The surface of ParE that this nanobody covers is mostly helical, with an acidic stretch beside a patch of aromatic and aliphatic side chains. ParE is a plasmid stabilization system protein, here from Flavobacteriales.

The target sequence is: MEIRWSNFALQDLEQIEDYIGNRFTYKEYQKFIEILNRKIELIVDRKVIFQKLEQSSDYNKLLITEQTTLIYKLETKYLKILRLYNNYQNEDKKFVIDDL

The starting nanobody is: QVQLVESGGGLVQAGGSLRLSCAASGFTFSSYPMAWFRRAPGKEREFVAAIGRSDSLTYYADSVKGRFTISRDHAKNTVSLQMNSLRPEDTAVYYCAAEGPYISFVEDESSYDYWGQGTRVTVSA

In silico complex, binder last:
């Protein structure tokens, strides 16, 4: 199974890194990455319920931490990491998904 | 094609300073985690420092913490290692490395997909 990251997902990750780097230490970042990788493994192994992002969406969501939701799409050979959404961000901003 | 080219190595006396630079090509549109590793004569390659996608996220090996500073210039697509208070034990070939989108431990050299050829640093007593 190949893991592919969209450009928007990489930008979201950079913002998380900036938040952690300015407020905490590398150890907090490492903990976040461990949780993220654990959750990705569960998706690949089909050990989570594939909850849809929205009604009729081709995309799925999974809570990573209280602050972060993963937006993804699982295909036959690829897991696409599409966004790392901030759960507490102002909802009047829409996010864009770059489908690989 | 991703290419990493280190420069700035040389001979320096103990207590001196040296600045290494790593020019990346093929990464002109992205900020990926970057790291420096080193290999001393007769030793295995070891982690030195890393910088995340954000410049605010840095990590250092205990042996260099407080003496070395990793930084990135996004306009030039370069990563630098400022090495101060150099010691003979810092003598090594220094390698620049880049991690792809896949994420793992920054100290683990297997996490890095791309490597430069290295630049030699010699610190004389």
């Amino acid at each position: 199974m190949e893991i592919r990251w969209s450009n928007f997902a990489l930008q979201d990750l950079e913002q998380i890194e900036d938040y952690i780097g300015n407020r905490f230490t590398y150890k907090e970042y490492q903990k976040f990455i461990e949780i993220l990788n654990r959750k990705i493994e569960l998706i690949v192994d089909r050990k989570v319920i594939f909850q849809k992002l929205e009604q009729s969406s081709d995309y799925n969501k999974l809570l990573i931490t209280e602050q972060t939701t993963l937006i993804y799409k699982l295909e036959t050979k690829y897991l696409k990491i599409l966004r790392l959404y901030n759960n507490y961000q102002n909802e009047d901003k829409k996010f864009v998904i770059d489908d690989l | 094609q991703v290419q990493l080219v280190e420069s700035g190595g040389g001979l320096v006396q103990a207590g001196g300073s040296l600045r290494l630079s790593c020019a990346a090509s093929g990464f002109t549109f992205s900020s990926y985690p970057m790291a420096w590793f080193r290999r001393a004569p007769g030793k295995e390659r070891e982690f030195v420092a890393a910088i995340g996608r954000s410049d605010s996220l840095t990590y250092y090996a205990d042996s260099v913490k407080g003496r070395f500073t990793i930084s990135r210039d996004h306009a030039k697509n370069t990563v630098s290692l400022q090495m101060n208070s150099l010691r003979p034990e810092d003598t090594a070939v220094y390698y620049c490395a880049a991690e792809g989108p896949y994420i793992s431990f920054v100290e683990d050299e297997s996490s890095y997909d791309y490597w430069g050829q290295g630049t030699r640093v010699t610190v004389s007593a």

All structures and binding changes described here are computational predictions, not observations. Numbering runs sequentially along each chain, without an antibody scheme.

Initially, the binder's CDR2 loop meets target Glu17 and Asp18, while CDR3 reaches target Trp5, Gln30, Ile33 and Asn37. Both loops touch target Tyr26. Each mutant carries two binder mutations and is compared with the parent sequence, the best design so far.

With Leu57 to Phe and Val106 to Ala, predicted binding is much weaker. Both original residues rest against target Tyr26, and Leu57 also meets target Glu17 and Tyr29. Enlarging one while shrinking the other may spoil this shared packing, but the mutant cannot be placed reliably.

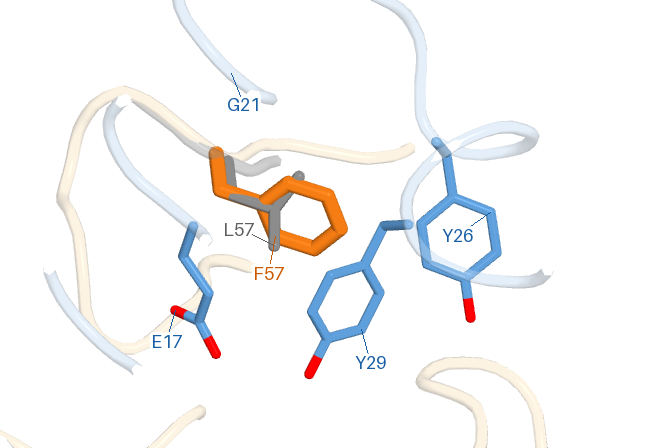
Leu57 (gray) to Phe (orange) is shown with target Glu17, Tyr26 and Tyr29 (blue). Here and below, any dashes link polar atoms that lie close in one sampled model; only those that persist from model to model count as bonds in the text.

Leu57 to Val with Val106 to Ile is computed to be strongly unfavorable. Both side chains stay aliphatic, so shape near target Tyr26 may matter, though no dependable structure shows which mutation is responsible.

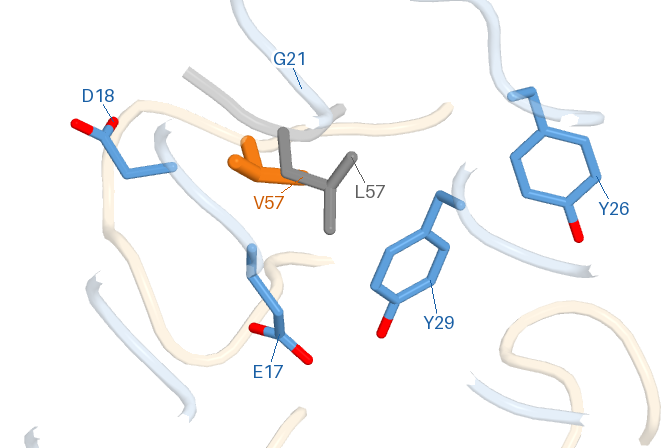
Leu57 to Val is shown with target Glu17, Tyr26 and Tyr29.

For Ser54 to Leu and Ser104 to Gly, predicted affinity decreases sharply. Ser54 hydrogen-bonds to target Asp18, which a leucine side chain cannot do. Ser104 only grazes target Gln30, although glycine could loosen CDR3.

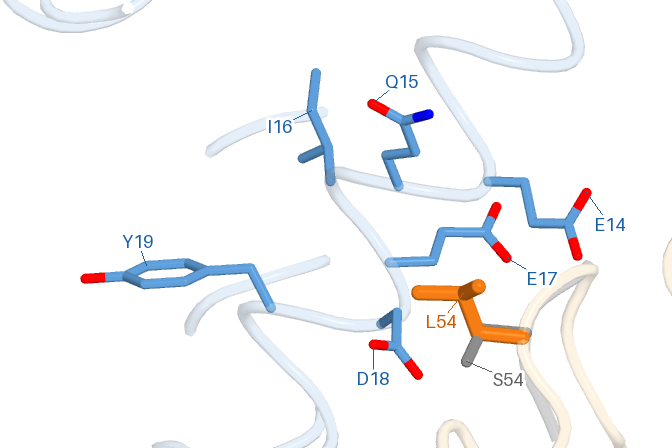
Ser54 to Leu is overlaid on the parent pose near target Glu17 and Asp18.

The mutant carrying Ser54 to Arg and Ile103 to Trp is expected to be a much weaker binder. Ser54 sits close against target Glu17 and Asp18, and Ile103 against target Trp5 and Ile33. The new pose is uncertain, but bulk may outweigh arginine's complementary charge.

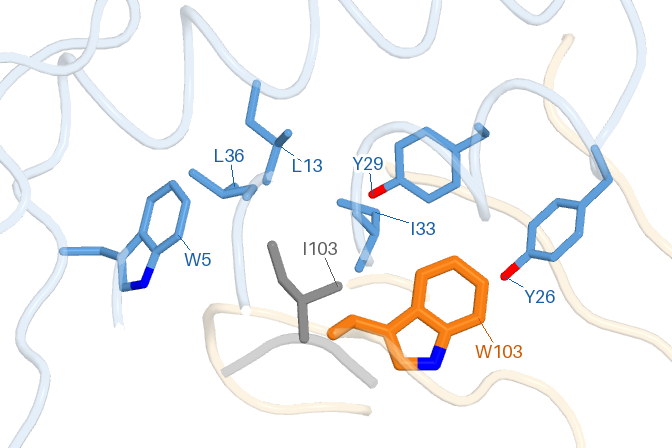
Ile103 to Trp is overlaid on the parent pose near target Trp5 and Ile33.

After Arg53 to Trp and Pro101 to Ile, predicted binding is greatly reduced. Arg53 lies along target Leu13 and Glu14 and forms a salt bridge with Glu17. Tryptophan cannot supply that charge pairing, a plausible cost.

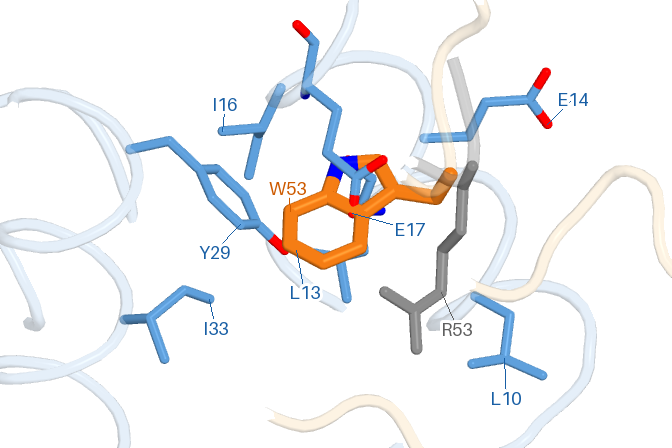
Arg53 to Trp is overlaid on the parent pose near target Leu13, Glu14 and Glu17.

Arg53 to Ser with Pro101 to Leu also makes predicted binding far weaker. Serine lacks both arginine's reach and its attraction to target Glu17. Neither this mutant nor the previous one docks convincingly, and both also replace the proline.

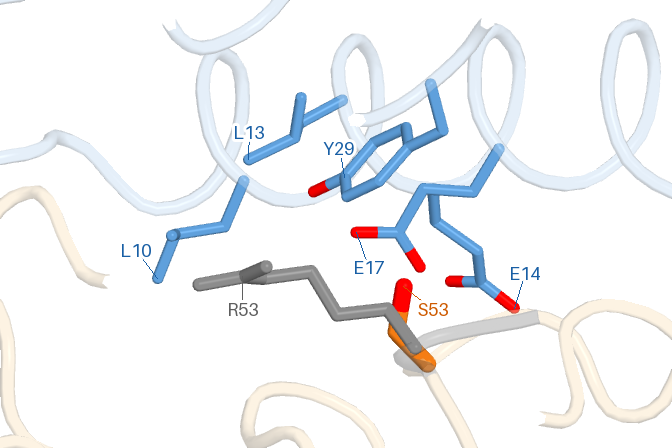
Arg53 to Ser is overlaid on the parent pose near target Glu14 and Glu17.

With Tyr59 to His and Pro101 to Tyr, predicted binding is improved, and this mutant becomes the parent sequence. His59 leans on target Tyr26 as tyrosine did. Pro101 brushes target Trp5 and Leu10, whereas Tyr101 has no consistent partner. These contacts do not explain the gain.

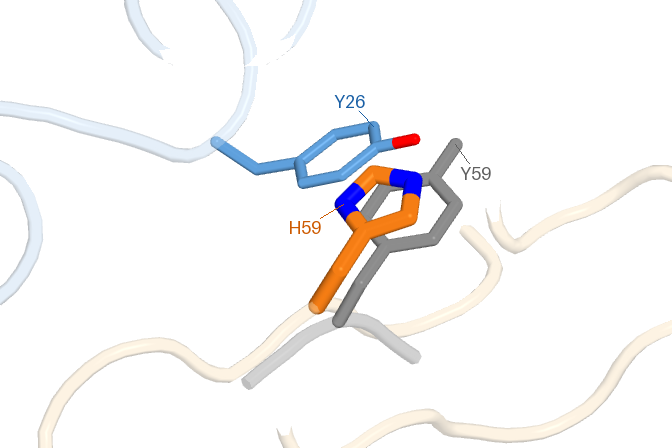
Tyr59 to His is shown with target Tyr26.

His59 to Tyr with Ile103 to Leu is computed to be unfavorable. Position 59 still meets target Tyr26. Leu103 keeps the backbone hydrogen bond to target Asn37 and the contacts with Trp5 and Ile33, but trades target Leu13 for Leu36. Either this shift or the reversion could be responsible.

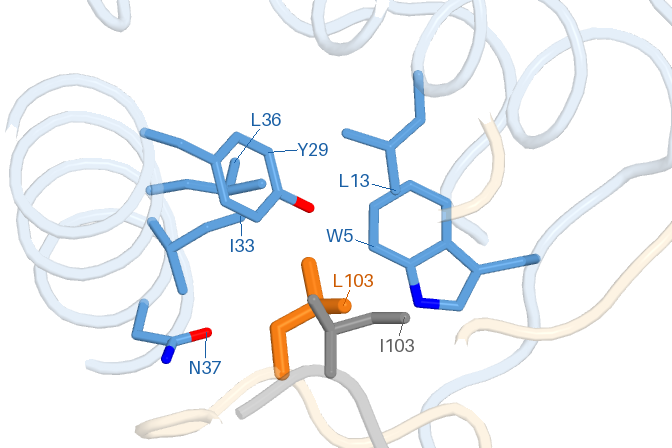
Ile103 to Leu is shown with target Trp5, Leu13, Ile33 and Leu36.

For Arg53 to Tyr and Ser56 to Phe, predicted affinity decreases steeply. Tyrosine cannot form the salt bridge to target Glu17, and phenylalanine lacks the hydroxyl with which Ser56 can bond to target Asp18 and Asn22. No trustworthy pose emerges.

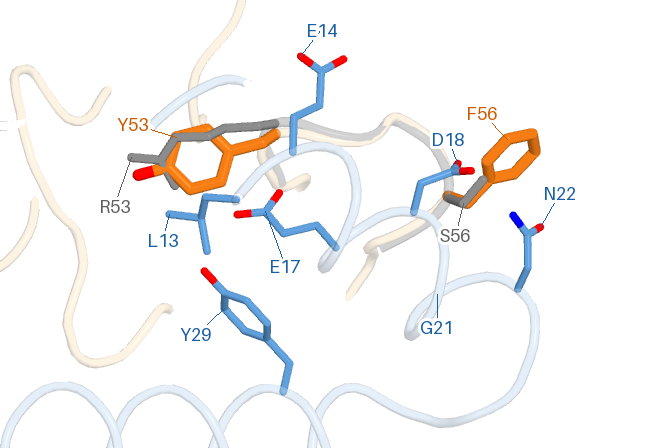
Arg53 to Tyr and Ser56 to Phe are overlaid on the parent pose near target Glu17, Asp18 and Asn22.

Ser56 to Tyr with Ile103 to Phe is expected to give a much weaker binder. Tyr56 touches target Gly21 and Asn22 but loses serine's hydrogen bonds. Phe103 gives up target Trp5, Leu13 and Ile33 and only skims Asn37, while binder Phe105 leaves target Gln30. A new contact between binder Tyr101 and target Trp5 apparently cannot compensate.

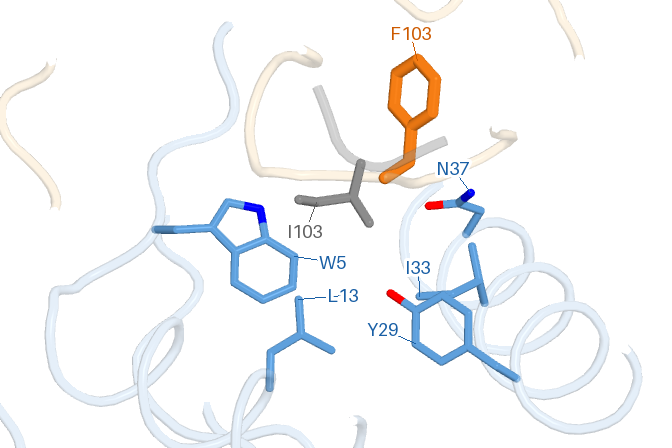
Ile103 to Phe is shown with target Trp5, Leu13, Ile33 and Asn37.

With Ser54 to His and Ser56 to His, predicted binding is greatly reduced. Both serines hydrogen-bond to target Asp18. Histidine can also donate hydrogen bonds, but its ring may be too large so near the helix.

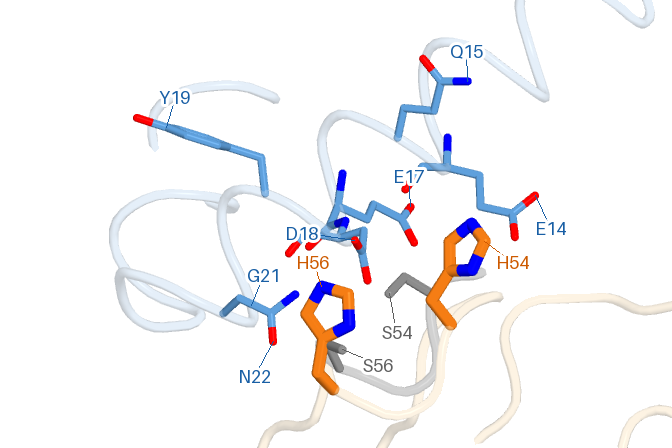
Ser54 to His and Ser56 to His are overlaid on the parent pose near target Asp18 and Asn22.

Ser56 to Arg with Leu57 to Gly is computed to be highly unfavorable. Glycine removes the side chain lying against target Glu17, Gly21 and Tyr29, and arginine may not fit serine's space beside target Asp18. The mutant's placement remains unresolved.

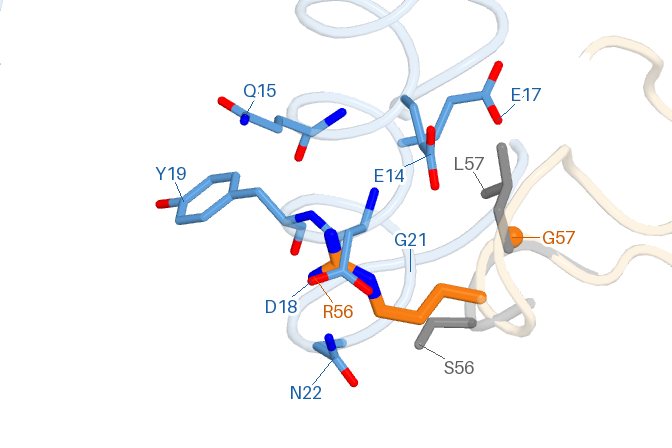
Ser56 to Arg and Leu57 to Gly are overlaid on the parent pose near target Glu17, Asp18 and Gly21.

After His59 to Tyr and Phe105 to Tyr, predicted binding is far weaker. Position 59 keeps target Tyr26, but where Phe105 rests on target Gln30 and Glu34, Tyr105 only brushes Gln30 and Asn37. Binder Ile103 loses target Leu13 and its bond to Asn37, and binder Leu57 loses target Gly21. The added hydroxyl may displace CDR3, though the reversion could contribute.

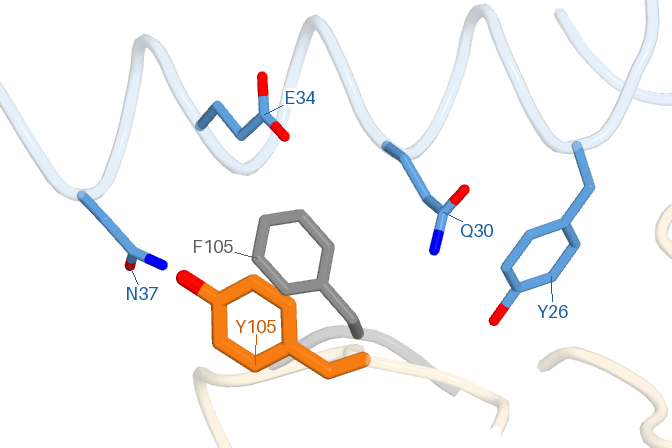
Phe105 to Tyr is shown with target Gln30, Glu34 and Asn37.

For Arg53 to Leu and Ile103 to Asp, predicted affinity decreases greatly. Leucine cannot pair with target Glu17's charge, and aspartate would bring a carboxylate to hydrophobic target Trp5, Leu13 and Ile33. Either could explain the lack of a reliable pose.

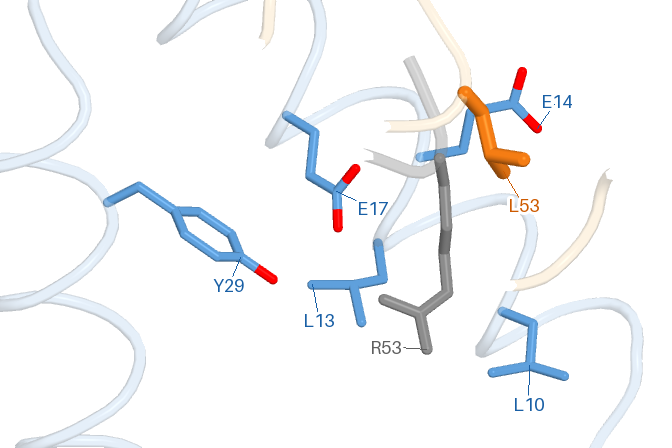
Arg53 to Leu is overlaid on the parent pose near target Leu13 and Glu17.

Arg53 to Tyr with Ser56 to His leaves predicted binding much reduced. Although both rings have polar groups, they probably cannot replace the salt bridge to target Glu17 and serine's close hydrogen bonding to target Asp18.

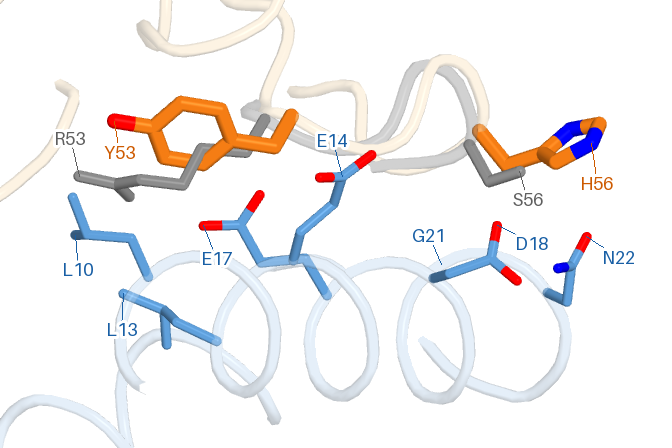
Arg53 to Tyr and Ser56 to His are overlaid on the parent pose near target Glu17 and Asp18.

With Leu57 to Val and Val106 to Leu, predicted affinity increases, giving a new parent sequence. Val57 keeps target Glu17 and Tyr29 but releases Gly21. Leu106 retains its packing and backbone hydrogen bond with target Tyr26 and now reaches Tyr29. Binder Glu107 gains a hydrogen bond to target Tyr26, and binder Phe105 meets target Ile33. Binder Ser56 gains a bond to target Asp18's backbone and loses that to Asn22.

Val57 fared poorly earlier alongside Ile106, which suggests that leucine's branching suits position 106 better. However, positions 59 and 101 also differ between those mutants.

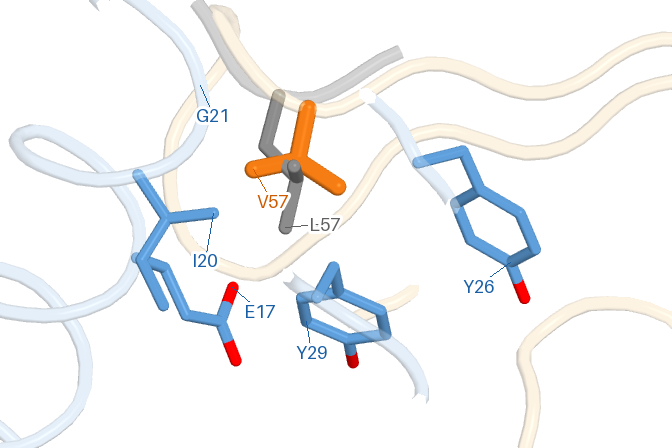
Leu57 to Val is shown with target Glu17, Gly21 and Tyr29.

Val57 to Leu with Glu107 to Pro is computed to be strongly unfavorable. Position 57 keeps its partners, but proline loses glutamate's hydrogen bonds to target Tyr26 and Gln30. Binder Phe105 moves from target Gln30 and Ile33 to Tyr26 and Tyr29, and binder Ser56 loses its bond to target Asp18's backbone. Proline seems the likelier cause, since it also constrains the loop.

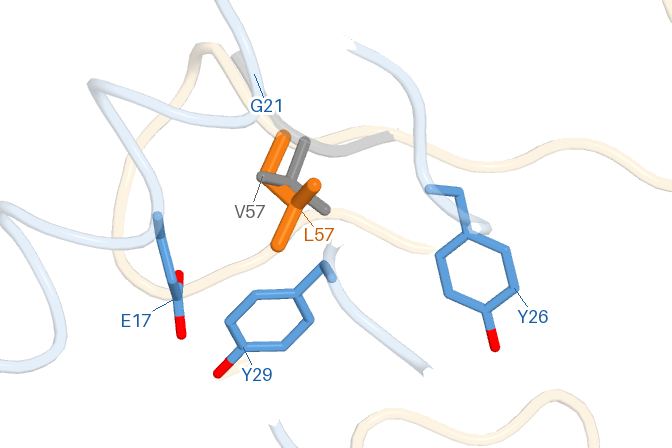
Val57 to Leu is shown with target Glu17 and Tyr29.

The mutant with Leu106 to Val and Asp113 to Ala is expected to be a far weaker binder. The shorter valine may no longer reach target Tyr29. Asp113 has no lasting target contact but could support the loop, and no dependable pose separates these possibilities.

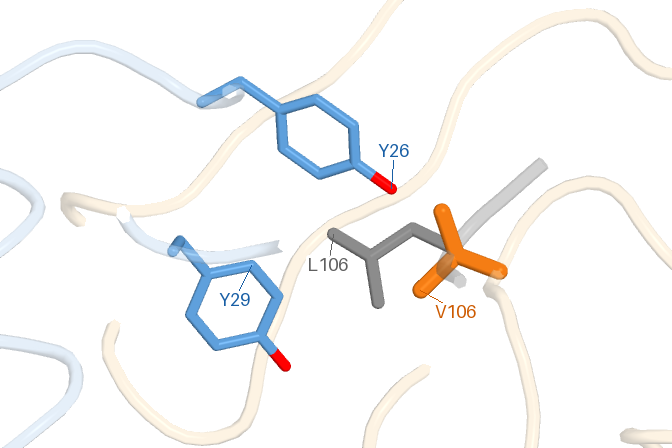
Leu106 to Val is shown with target Tyr26 and Tyr29.

With Gly52 to Tyr and Ile103 to Tyr, predicted binding is much weaker. Gly52 just reaches target Glu17, while Ile103 fits against target Trp5 and Leu13. A large ring could crowd either site, though the mutant's pose is uncertain.

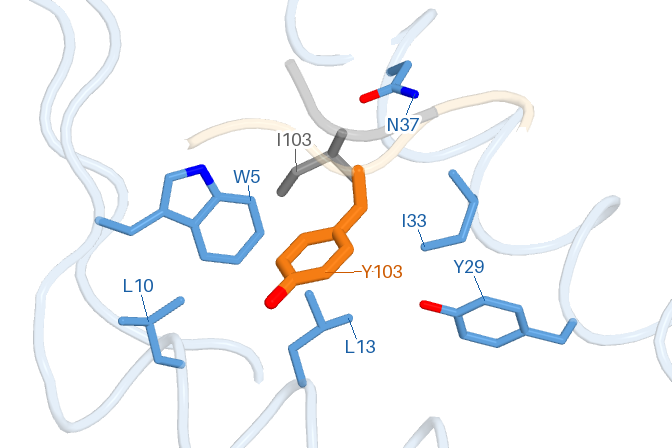
Ile103 to Tyr is shown with target Trp5, Leu13 and Asn37.

The best design carries Leu57 to Val, Tyr59 to His, Pro101 to Tyr and Val106 to Leu. It is expected to be a much stronger binder than the start, and its interface is modelled with moderate confidence.

Its sequence is: QVQLVESGGGLVQAGGSLRLSCAASGFTFSSYPMAWFRRAPGKEREFVAAIGRSDSVTHYADSVKGRFTISRDHAKNTVSLQMNSLRPEDTAVYYCAAEGYYISFLEDESSYDYWGQGTRVTVSA

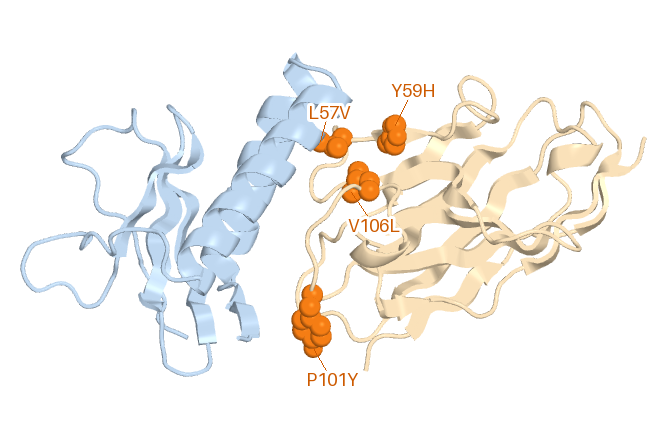
The final complex shows the target in pale blue and the binder in pale orange, with mutated side chains as orange spheres.

Against this target's acidic helix, the predictions favor a positive Arg53 paired with target Glu17, and small hydroxyl side chains at binder positions 54 and 56 beside target Asp18. Around target Tyr26 and Tyr29, they favor the aliphatic pair Val57 and Leu106, with binder His59 alongside and binder Glu107 hydrogen-bonding to target Tyr26 and Gln30. Binder Ile103 supplies a branched hydrophobic group for target Trp5 and Leu13, and binder Phe105 a nonpolar ring for target Gln30 and Ile33.

Because the mutations come in pairs, these individual preferences are inferences. The predictions argue against removing the charge at binder position 53, adding bulk at 52, 54 or 56, placing a ring or charge at 103, adding a hydroxyl at 105, or putting proline at 107. They favor keeping the polar anchors while making modest changes of shape around the target's two tyrosines.